Biochemist: What surface does this antibody Fv cover on its target, a universal stress protein from Gammaproteobacteria?

The target sequence: MSYQHILVAVDLSDASHKLIEKAIAQAKPTNSQLSIVFVDEEHIVKDSQEEKRFTQKLQSLAESCDYPITETLIVMGDLHMKVAGLVENKEFDLVVFGHHHNLISRMFSSAPKLVNNVNADLLVVYLDD

The starting heavy and light variable domains: VH: QVQLQESGPGLVKPSETLSLTCTVSGFSKEYAYNHWVRQAPGKGLEWLGVIADDGETNYNTPFTSRLTISVDTSKNQFSLKLSSVTAADTAVYYCARHDWYGGEHWGQGTLVTVSS VL: EIVLTQSPDFQSVTPKEKVTITCRASQSVGALLHWYQQKPDQSPKLLIKHANKLQSGIPSRFSGSGSGTDFTLTINSLEAEDAATYYCQQTYSDSRTFGQGTKLEIK

This is the structural model for those sequences.
């Protein structure tokens, strides 16, 4: 299994590290590019101060990873629409996301739309500890 | 502002178990990876292993049969046990912590001598 | 096991000169190669992460390059405070390894 550019969708909870570790395991053998996105479906980013805070947190996460991160992204809105747009515009060929989180649940409930609209493989990581 | 301090006996007899504790202070509630590294006198650095705050470990291959690393997040500590030591295990032992959001921090190191 | 071989083992250098230290891996490590500085009686300090990412607080005279098996640490204008031993480290493998070290002295 060989990917060129992998996208990891995180919610910045403690479980995000497990998602990232799984994505790194996929990226290492072929030296794939790896990018991280936070999808704000719940609109918790309300103003410019919160946007700066989440941007800094995501950048710090990227700097601390045991793998080089090509890009960090924050997007707002419908998860499957935003992921589909990112995949097409930035040519991601794998999307990694977790199972038991709100983000994860919505991706599962939108799976038919995601499969039909996203030209990339999907890796679902089970996060129940 | 995170600070690490190694503690434990400085002298261990051959065939016994070397035991060290690293105490983390100055606040980090962030998820982290906790490492042990050693340096024999006049020699280079040798990575021993890592324990994540959730308890997952990876050990350097030559040490898998002798090494145990553990973490107690309630005490802000992680520890090292190396069994069946010989004079070759005489070294300065460093603890290090890689904070998921805050960077890399090292202790000052502690010399452990294995001698009869 | 991934073996990292540094060159040279030792170098005595005049201040303001450019210094180049190399690290060769026994197999590809991608960009997962890092550089540490260790001064006498001190713990190691991370200088460069992922081959070329200069860490916060590290002087800009330090730089790194390379990927795969061949990596370089460069100090563009050596200062007296740069006298130290330098180590490369790979994190591609779950069993991380350091190079043997390169000792720099000033004079």
């Amino acid at each position: 299994m060989s990917y060129q550019h992998i996208l990891v969708a995180v919610d910045l909870s403690d479980a995000s590290h497990k998602l990232i570790e799984k994505a790194i395991a996929q990226a290492k053998p072929t030296n794939s590019q790896l990018s991280i996105v936070f999808v704000d479906e719940e609109h918790i980013v309300k103003d410019s101060q919160e946007e700066k805070r989440f941007t800094q947190k995501l950048q710090s996460l990227a700097e601390s990873c045991d793998y080089p991160i090509t890009e960090t992204l924050i997007v707002m809105g419908d998860l499957h629409m935003k992921v589909a747009g990112l995949v097409e515009n930035k040519e991601f060929d794998l999307v990694v996301f977790g199972h038991h989180h709100n983000l994860i649940s919505r991706m599962f409930s939108s799976a038919p739309k995601l499969v039909n609209n996203v030209n990339a493989d999907l890796l679902v990581v089970y996060l129940d500890d | 502002q995170v600070q690490l301090q190694e503690s434990g006996p400085g002298l261990v007899k051959p065939s016994e178990t070397l035991s060290l504790t690293c105490t983390v202070s100055g606040f980090s509630k962030e998820y982290a990876y906790n490492h042990w590294v050693r340096q024999a006198p006049g020699k280079g650095l040798e990575w021993l292993g890592v324990i994540a705050d959730d308890g997952e470990t990876n050990y350097n291959t030559p040490f898998t049969s002798r090494l145990t690393i553990s973490v107690d997040t309630s005490k802000n500590q992680f520890s090292l046990k190396l069994s069946s030591v010989t004079a070759a295990d005489t070294a300065v032992y460093y603890c290090a912590r890689h904070d998921w959001y805050g960077g890399e921090h090292w202790g000052q190191g502690t010399l452990v001598t294995v001698s009869s | 096991e991934i073996v990292l071989t540094q060159s040279p083992d030792f170098q005595s250098v005049t201040p303001k000169e450019k210094v180049t230290i190399t690290c060769r891996a026994s197999q590809s490590v991608g960009a997962l190669l890092h550089w540490y500085q260790q001064k006498p009686d001190q713990s190691p300090k991370l200088l460069i992460k992922h081959a070329n990412k200069l860490q916060s607080g590290i002087p800009s005279r330090f730089s790194g390059s390379g990927s795969g098996t061949d990596f370089t640490l460069t100090i563009n204008s050596l200062e007296a405070e740069d006298a130290a031993t330098y180590y490369c480290q790979q994190t591609y493998s779950d069993s991380r390894t350091f190079g043997q070290g390169t000792k720099l002295e000033i004079k």

Structural biologist: It covers two helical stretches, one bearing His17, Glu21 and Lys28, the other running from Lys57 to Ser64, plus the loop from Cys65 to Pro68. All structures and binding outcomes here are predictions, and experiments might disagree. H: and L: mark the antibody's chains, and unprefixed residues are the target's. Numbering is sequential along each chain, not an antibody scheme.

Biochemist: Call the best design at any point the parent. Is H:Y101Q with L:R96K an improvement on the starting one?

Structural biologist: H:Tyr101, in CDR-H3, lies against Lys57, Ser60 and Leu61, while L:Arg96, in CDR-L3, forms a salt bridge with Asp66. The mutant is a predicted step backward, so the parent stays. It has no reliable modelled pose. Losing the ring or shortening the cation could each hurt, but their effects can't be separated.

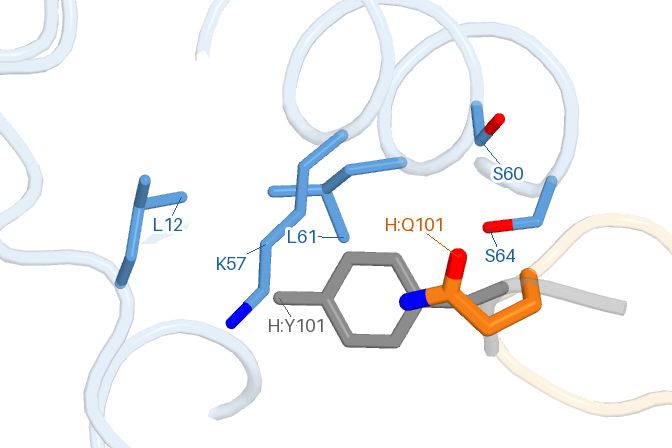
H:Y101Q, with the old side chain gray, the new one orange, and target residues including Lys57, Ser60 and Leu61 blue. Throughout, dashed lines are the polar contacts of just the one model drawn; only those that persist from model to model count as bonds in the text.

Biochemist: How would you classify H:D99E with L:L32N: affinity-enhancing, affinity-reducing or neutral?

Structural biologist: H:Asp99 in CDR-H3 only grazes Ser64, whereas L:Leu32 in CDR-L1 nestles against Lys28, Tyr67 and Pro68. The pair is predicted to be strongly affinity-reducing. The mutant can't be placed with confidence. A polar amide plausibly suits that largely nonpolar patch poorly, though the heavy-chain substitution may contribute.

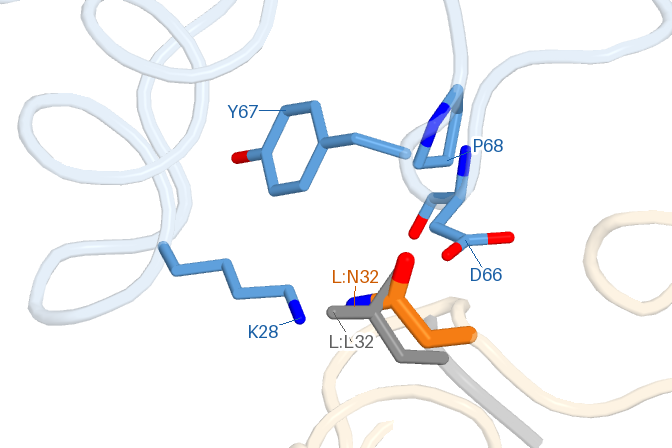
L:L32N with Lys28, Asp66, Tyr67 and Pro68.

Biochemist: Does L:Y92F show enhanced affinity over the parent?

Structural biologist: L:Tyr92 in CDR-L3 rests on Lys28 and hydrogen-bonds to it through its own backbone. Yes, predicted affinity is enhanced, and this becomes the parent. Phenylalanine keeps both interactions, so the hydroxyl appears dispensable, but the contacts don't explain why removing it helps.

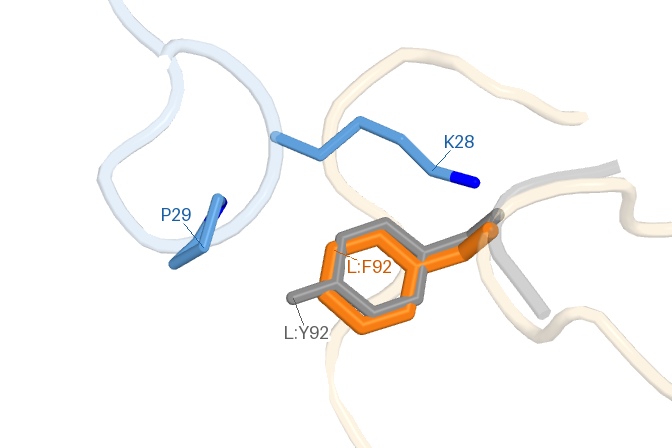
L:Y92F with Lys28 and Pro29.

Biochemist: Is L:G30D an improvement?

Structural biologist: L:Gly30 in CDR-L1 just brushes Asn31. No, the prediction is a large step backward. There is no trustworthy pose to interpret, but aspartate adds bulk and charge where there may be little room, and it restricts a backbone that glycine leaves flexible.

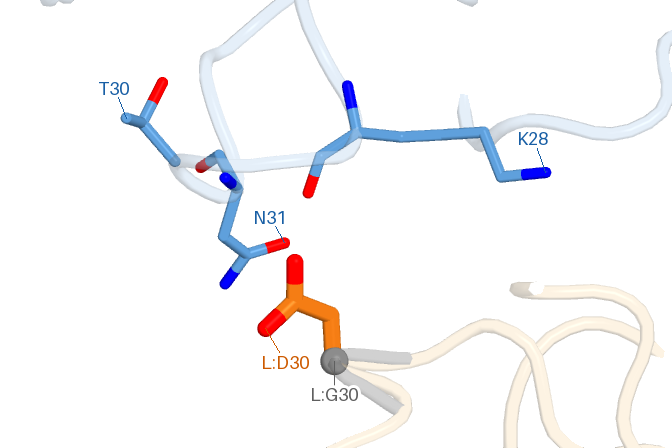
L:G30D laid onto the parent's pose, with Lys28, Thr30 and Asn31.

Biochemist: Which class does H:E30D with H:Y33K fall into?

Structural biologist: Both sit in CDR-H1. H:Glu30 has no stable target contact, and H:Tyr33 leans on Glu21 and hydrogen-bonds to it. The pair is computed to be affinity-enhancing, and both substitutions are carried forward. H:Lys33 forms salt bridges with Glu21 and Asp66, while H:Asp30 still makes no lasting contact. A like-charge approach between H:Glu56 and Glu21 also disappears in this model. A cation between two carboxylates is the likely benefit, although the lysine is never tested alone.

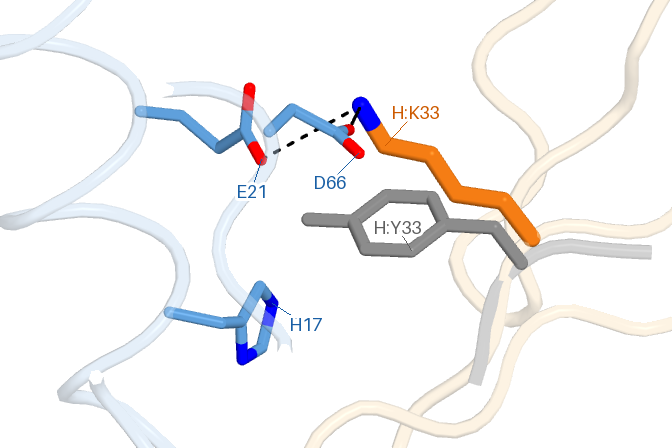
H:Y33K with His17, Glu21 and Asp66.

Biochemist: Does L:F92E enhance affinity?

Structural biologist: L:Phe92 has its ring against Lys28 and a backbone hydrogen bond to it. No, predicted affinity is greatly diminished. Glutamate keeps the backbone bond but loses the packing, and no salt bridge forms. L:Leu32 also loses Lys28, and the framework residue L:Lys49 loses its bonds to the Ser64 and Cys65 backbone, despite some gains in CDR-H3. Lysine has a long hydrocarbon stem, and covering it seems more useful here than offering an opposite charge.

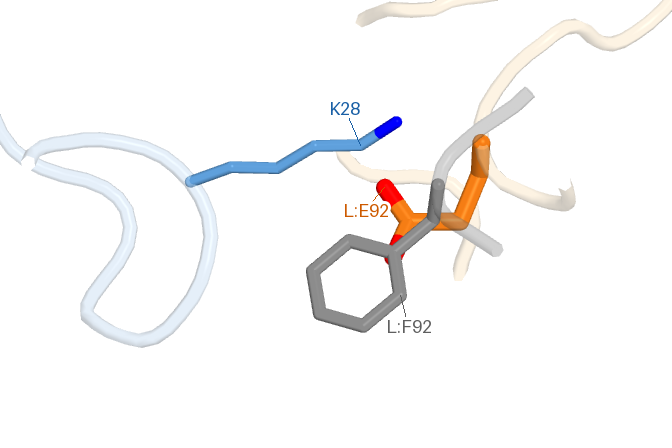
L:F92E with Lys28.

Biochemist: Does L:L32T improve on the parent?

Structural biologist: L:Leu32 spans Lys28, Tyr67 and Pro68. No, it's modelled as a major step backward. Threonine reaches only Tyr67, and L:Lys49 loses its bond to the Ser64 backbone. The shorter, more polar side chain probably can't fill the space between helix and loop.

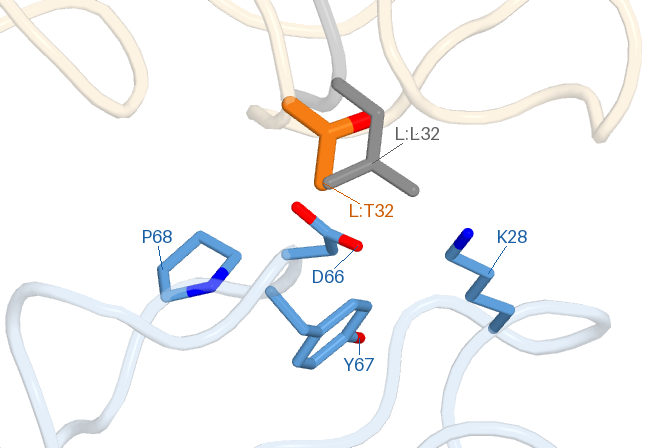
L:L32T with Lys28, Asp66, Tyr67 and Pro68.

Biochemist: Is H:W100L enhancing, reducing or neutral?

Structural biologist: In the parent, H:Trp100 of CDR-H3 contacts His17, Ile20 and Leu61, and its backbone bonds to Ser64. The substitution is predicted to be affinity-enhancing and joins the parent. Leucine keeps His17 and Leu61 and picks up Asp14, giving up Ile20 and the Ser64 bond. H:Tyr31 now settles against Asp14 and bonds to it through its backbone. The smaller hydrophobe may let CDR-H1 sit closer. That apparently outweighs bringing H:Asp30 near the similarly charged Asp14 and losing the backbone bond from L:Thr91 to Lys28.

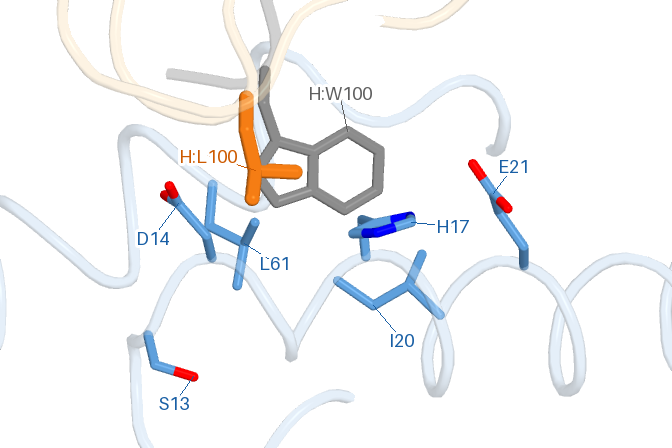
H:W100L with target residues including Asp14, His17, Ile20 and Leu61.

Biochemist: Does L:L32A with L:R96Y show enhanced affinity?

Structural biologist: L:Leu32 still covers Lys28, Tyr67 and Pro68, and L:Arg96 pairs with Asp66. No, computed affinity is sharply diminished. Alanine only skims Asp66 and Pro68, and tyrosine offers Asp66 a hydrogen bond in place of the salt bridge. L:Lys49 loses its Ser64 and Cys65 bonds, although L:Ala31 gains Pro68 and H:Leu100 bonds to Ser64. Either substitution could be responsible, but the threonine result suggests that shrinking L:Leu32 is costly by itself.

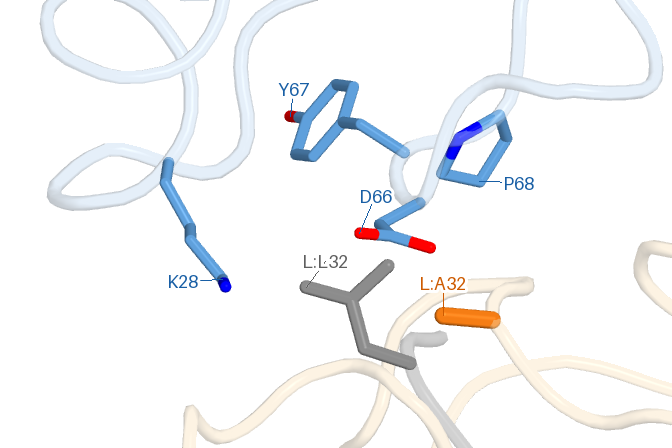
L:L32A with Lys28, Asp66, Tyr67 and Pro68.

Biochemist: Is H:Y101S an improvement?

Structural biologist: H:Tyr101 now lies against Leu12, Ser13, Lys57 and Leu61, and hydrogen-bonds to the backbone of the first two. No, it's a large predicted step backward. Serine scarcely reaches Ser60, and H:Tyr31 loses its hold on Asp14, though the L:Thr91 bond to Lys28 returns. Tyrosine probably works both by filling space and by carrying its hydroxyl out to the target's backbone. That also fits the earlier glutamine mutant.

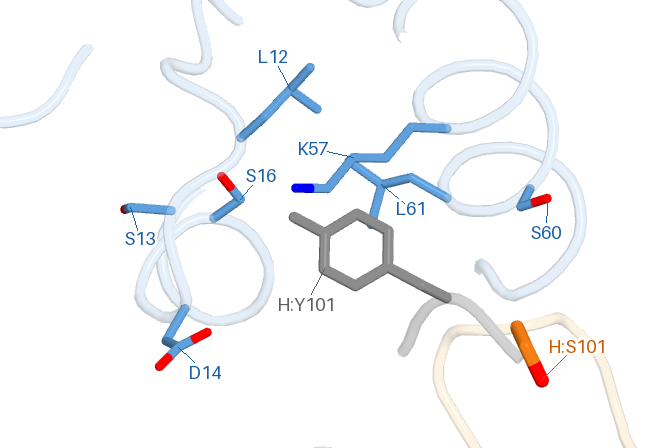
H:Y101S with target residues including Leu12, Ser13, Lys57, Ser60 and Leu61.

Biochemist: How would you classify H:N58Y?

Structural biologist: H:Asn58 in CDR-H2 has no persistent contact with the target. The substitution is neutral in the predictions, so the parent stays. Tyrosine finds no steady partner either, presumably because the position lies outside the interface.

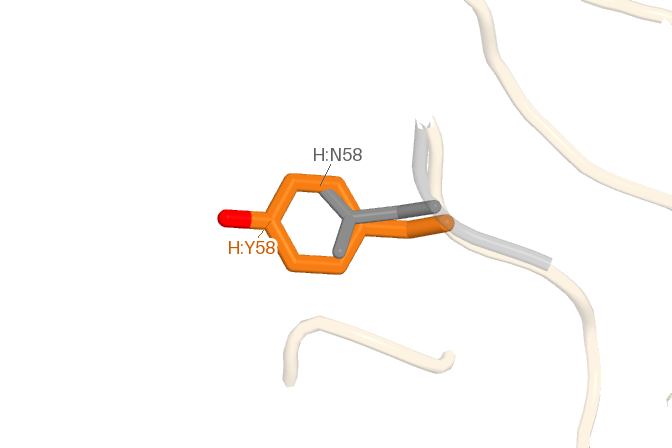
H:N58Y, with no target residue close enough to draw.

Biochemist: Does H:G102Y enhance affinity?

Structural biologist: H:Gly102 in CDR-H3 makes only glancing contact with Ser64. No, expected affinity is comparable, and glycine is kept. Tyrosine touches Ser64 just as lightly. Elsewhere, H:Tyr31 gains a hydrogen bond to Glu21 and H:Tyr101 one to Ser64, while some packing on Asp14, Ser13 and Pro68 is lost. These shifts may cancel.

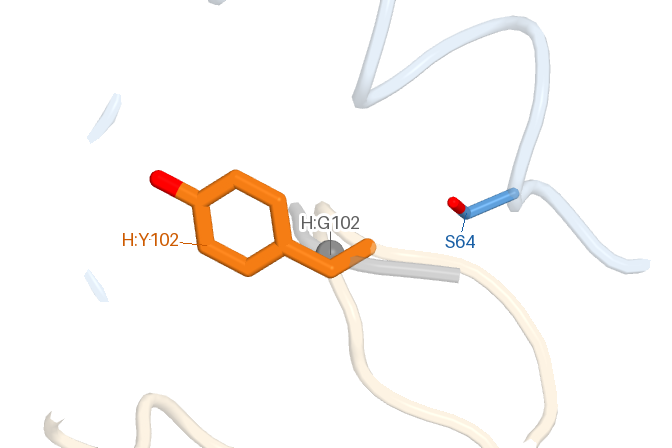
H:G102Y with Ser64.

Biochemist: Is H:D99Y an improvement over the parent?

Structural biologist: H:Asp99 now bonds to Ser64 through its backbone. No, it's predicted to be on par, and isn't adopted. Tyrosine hardly meets Ser64, but the H:Leu100 backbone takes up a bond there, while H:Tyr31 loses its bond to Asp14. Neither side chain seems to contribute much directly.

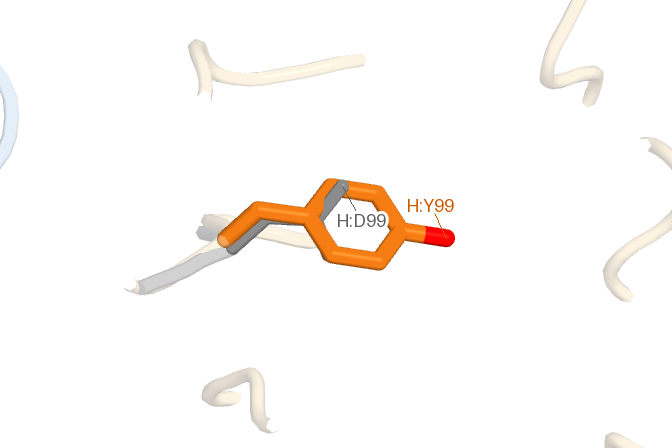
H:D99Y, with no target residue near enough to be shown.

Biochemist: And is H:D30T enhancing, reducing or neutral?

Structural biologist: H:Asp30 sits near Asp14, another negative charge. The computed effect is neutral, and aspartate stays. Threonine removes the like-charge pairing and only brushes Asp14, which suggests that the repulsion costs little.

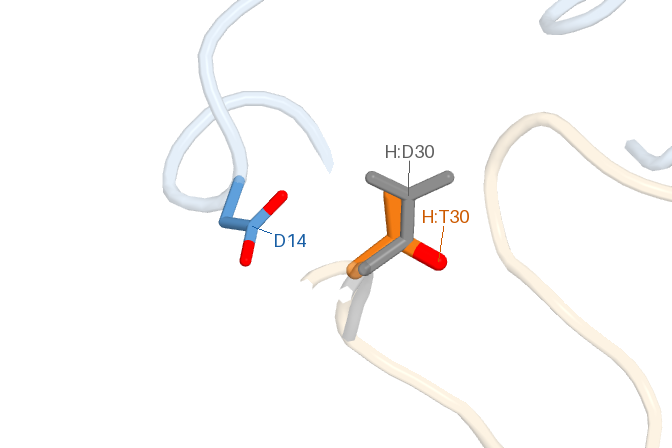
H:D30T with Asp14.

Biochemist: Which design comes out best overall?

Structural biologist: The one carrying H:E30D, H:Y33K, H:W100L and L:Y92F. It is predicted to bind far better than the starting design, and its interface is modelled with confidence.

Its sequence: VH: QVQLQESGPGLVKPSETLSLTCTVSGFSKDYAKNHWVRQAPGKGLEWLGVIADDGETNYNTPFTSRLTISVDTSKNQFSLKLSSVTAADTAVYYCARHDLYGGEHWGQGTLVTVSS VL: EIVLTQSPDFQSVTPKEKVTITCRASQSVGALLHWYQQKPDQSPKLLIKHANKLQSGIPSRFSGSGSGTDFTLTINSLEAEDAATYYCQQTFSDSRTFGQGTKLEIK

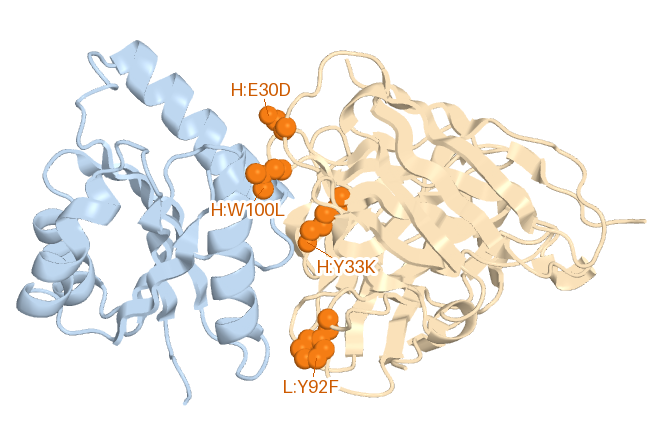
The whole final complex, with the target pale blue, the binder pale orange, and side chains that differ from the start as orange spheres.

Biochemist: So what does this target want from a binder?

Structural biologist: The predictions favor positive charges facing Glu21 and Asp66, supplied by H:Lys33 and L:Arg96, with well-fitted packing around them. In the heavy chain, that means leucine rather than tryptophan at H:100 against His17 and Leu61, H:Tyr31 on Asp14 and His17, and H:Tyr101 reaching the Leu12 and Ser13 backbone. In the light chain, it means a leucine-sized hydrophobe at L:32 across Lys28, Tyr67 and Pro68, and a nonpolar ring at L:92 on Lys28. L:Lys49 and L:His50 add hydrogen bonds to the target's backbone from Glu63 to Cys65.

They disfavor small or polar replacements for L:Leu32, removing the ring of H:Tyr101, and acidic residues at L:30 or L:92, even with Lys28 nearby. Tyrosine at H:58, H:99 or H:102 brings no predicted gain, nor does removing the charge at H:30. The like-charge approach of H:Glu56 to Glu21 is present again in the final model, so it appears tolerable while the salt bridges and close packing remain.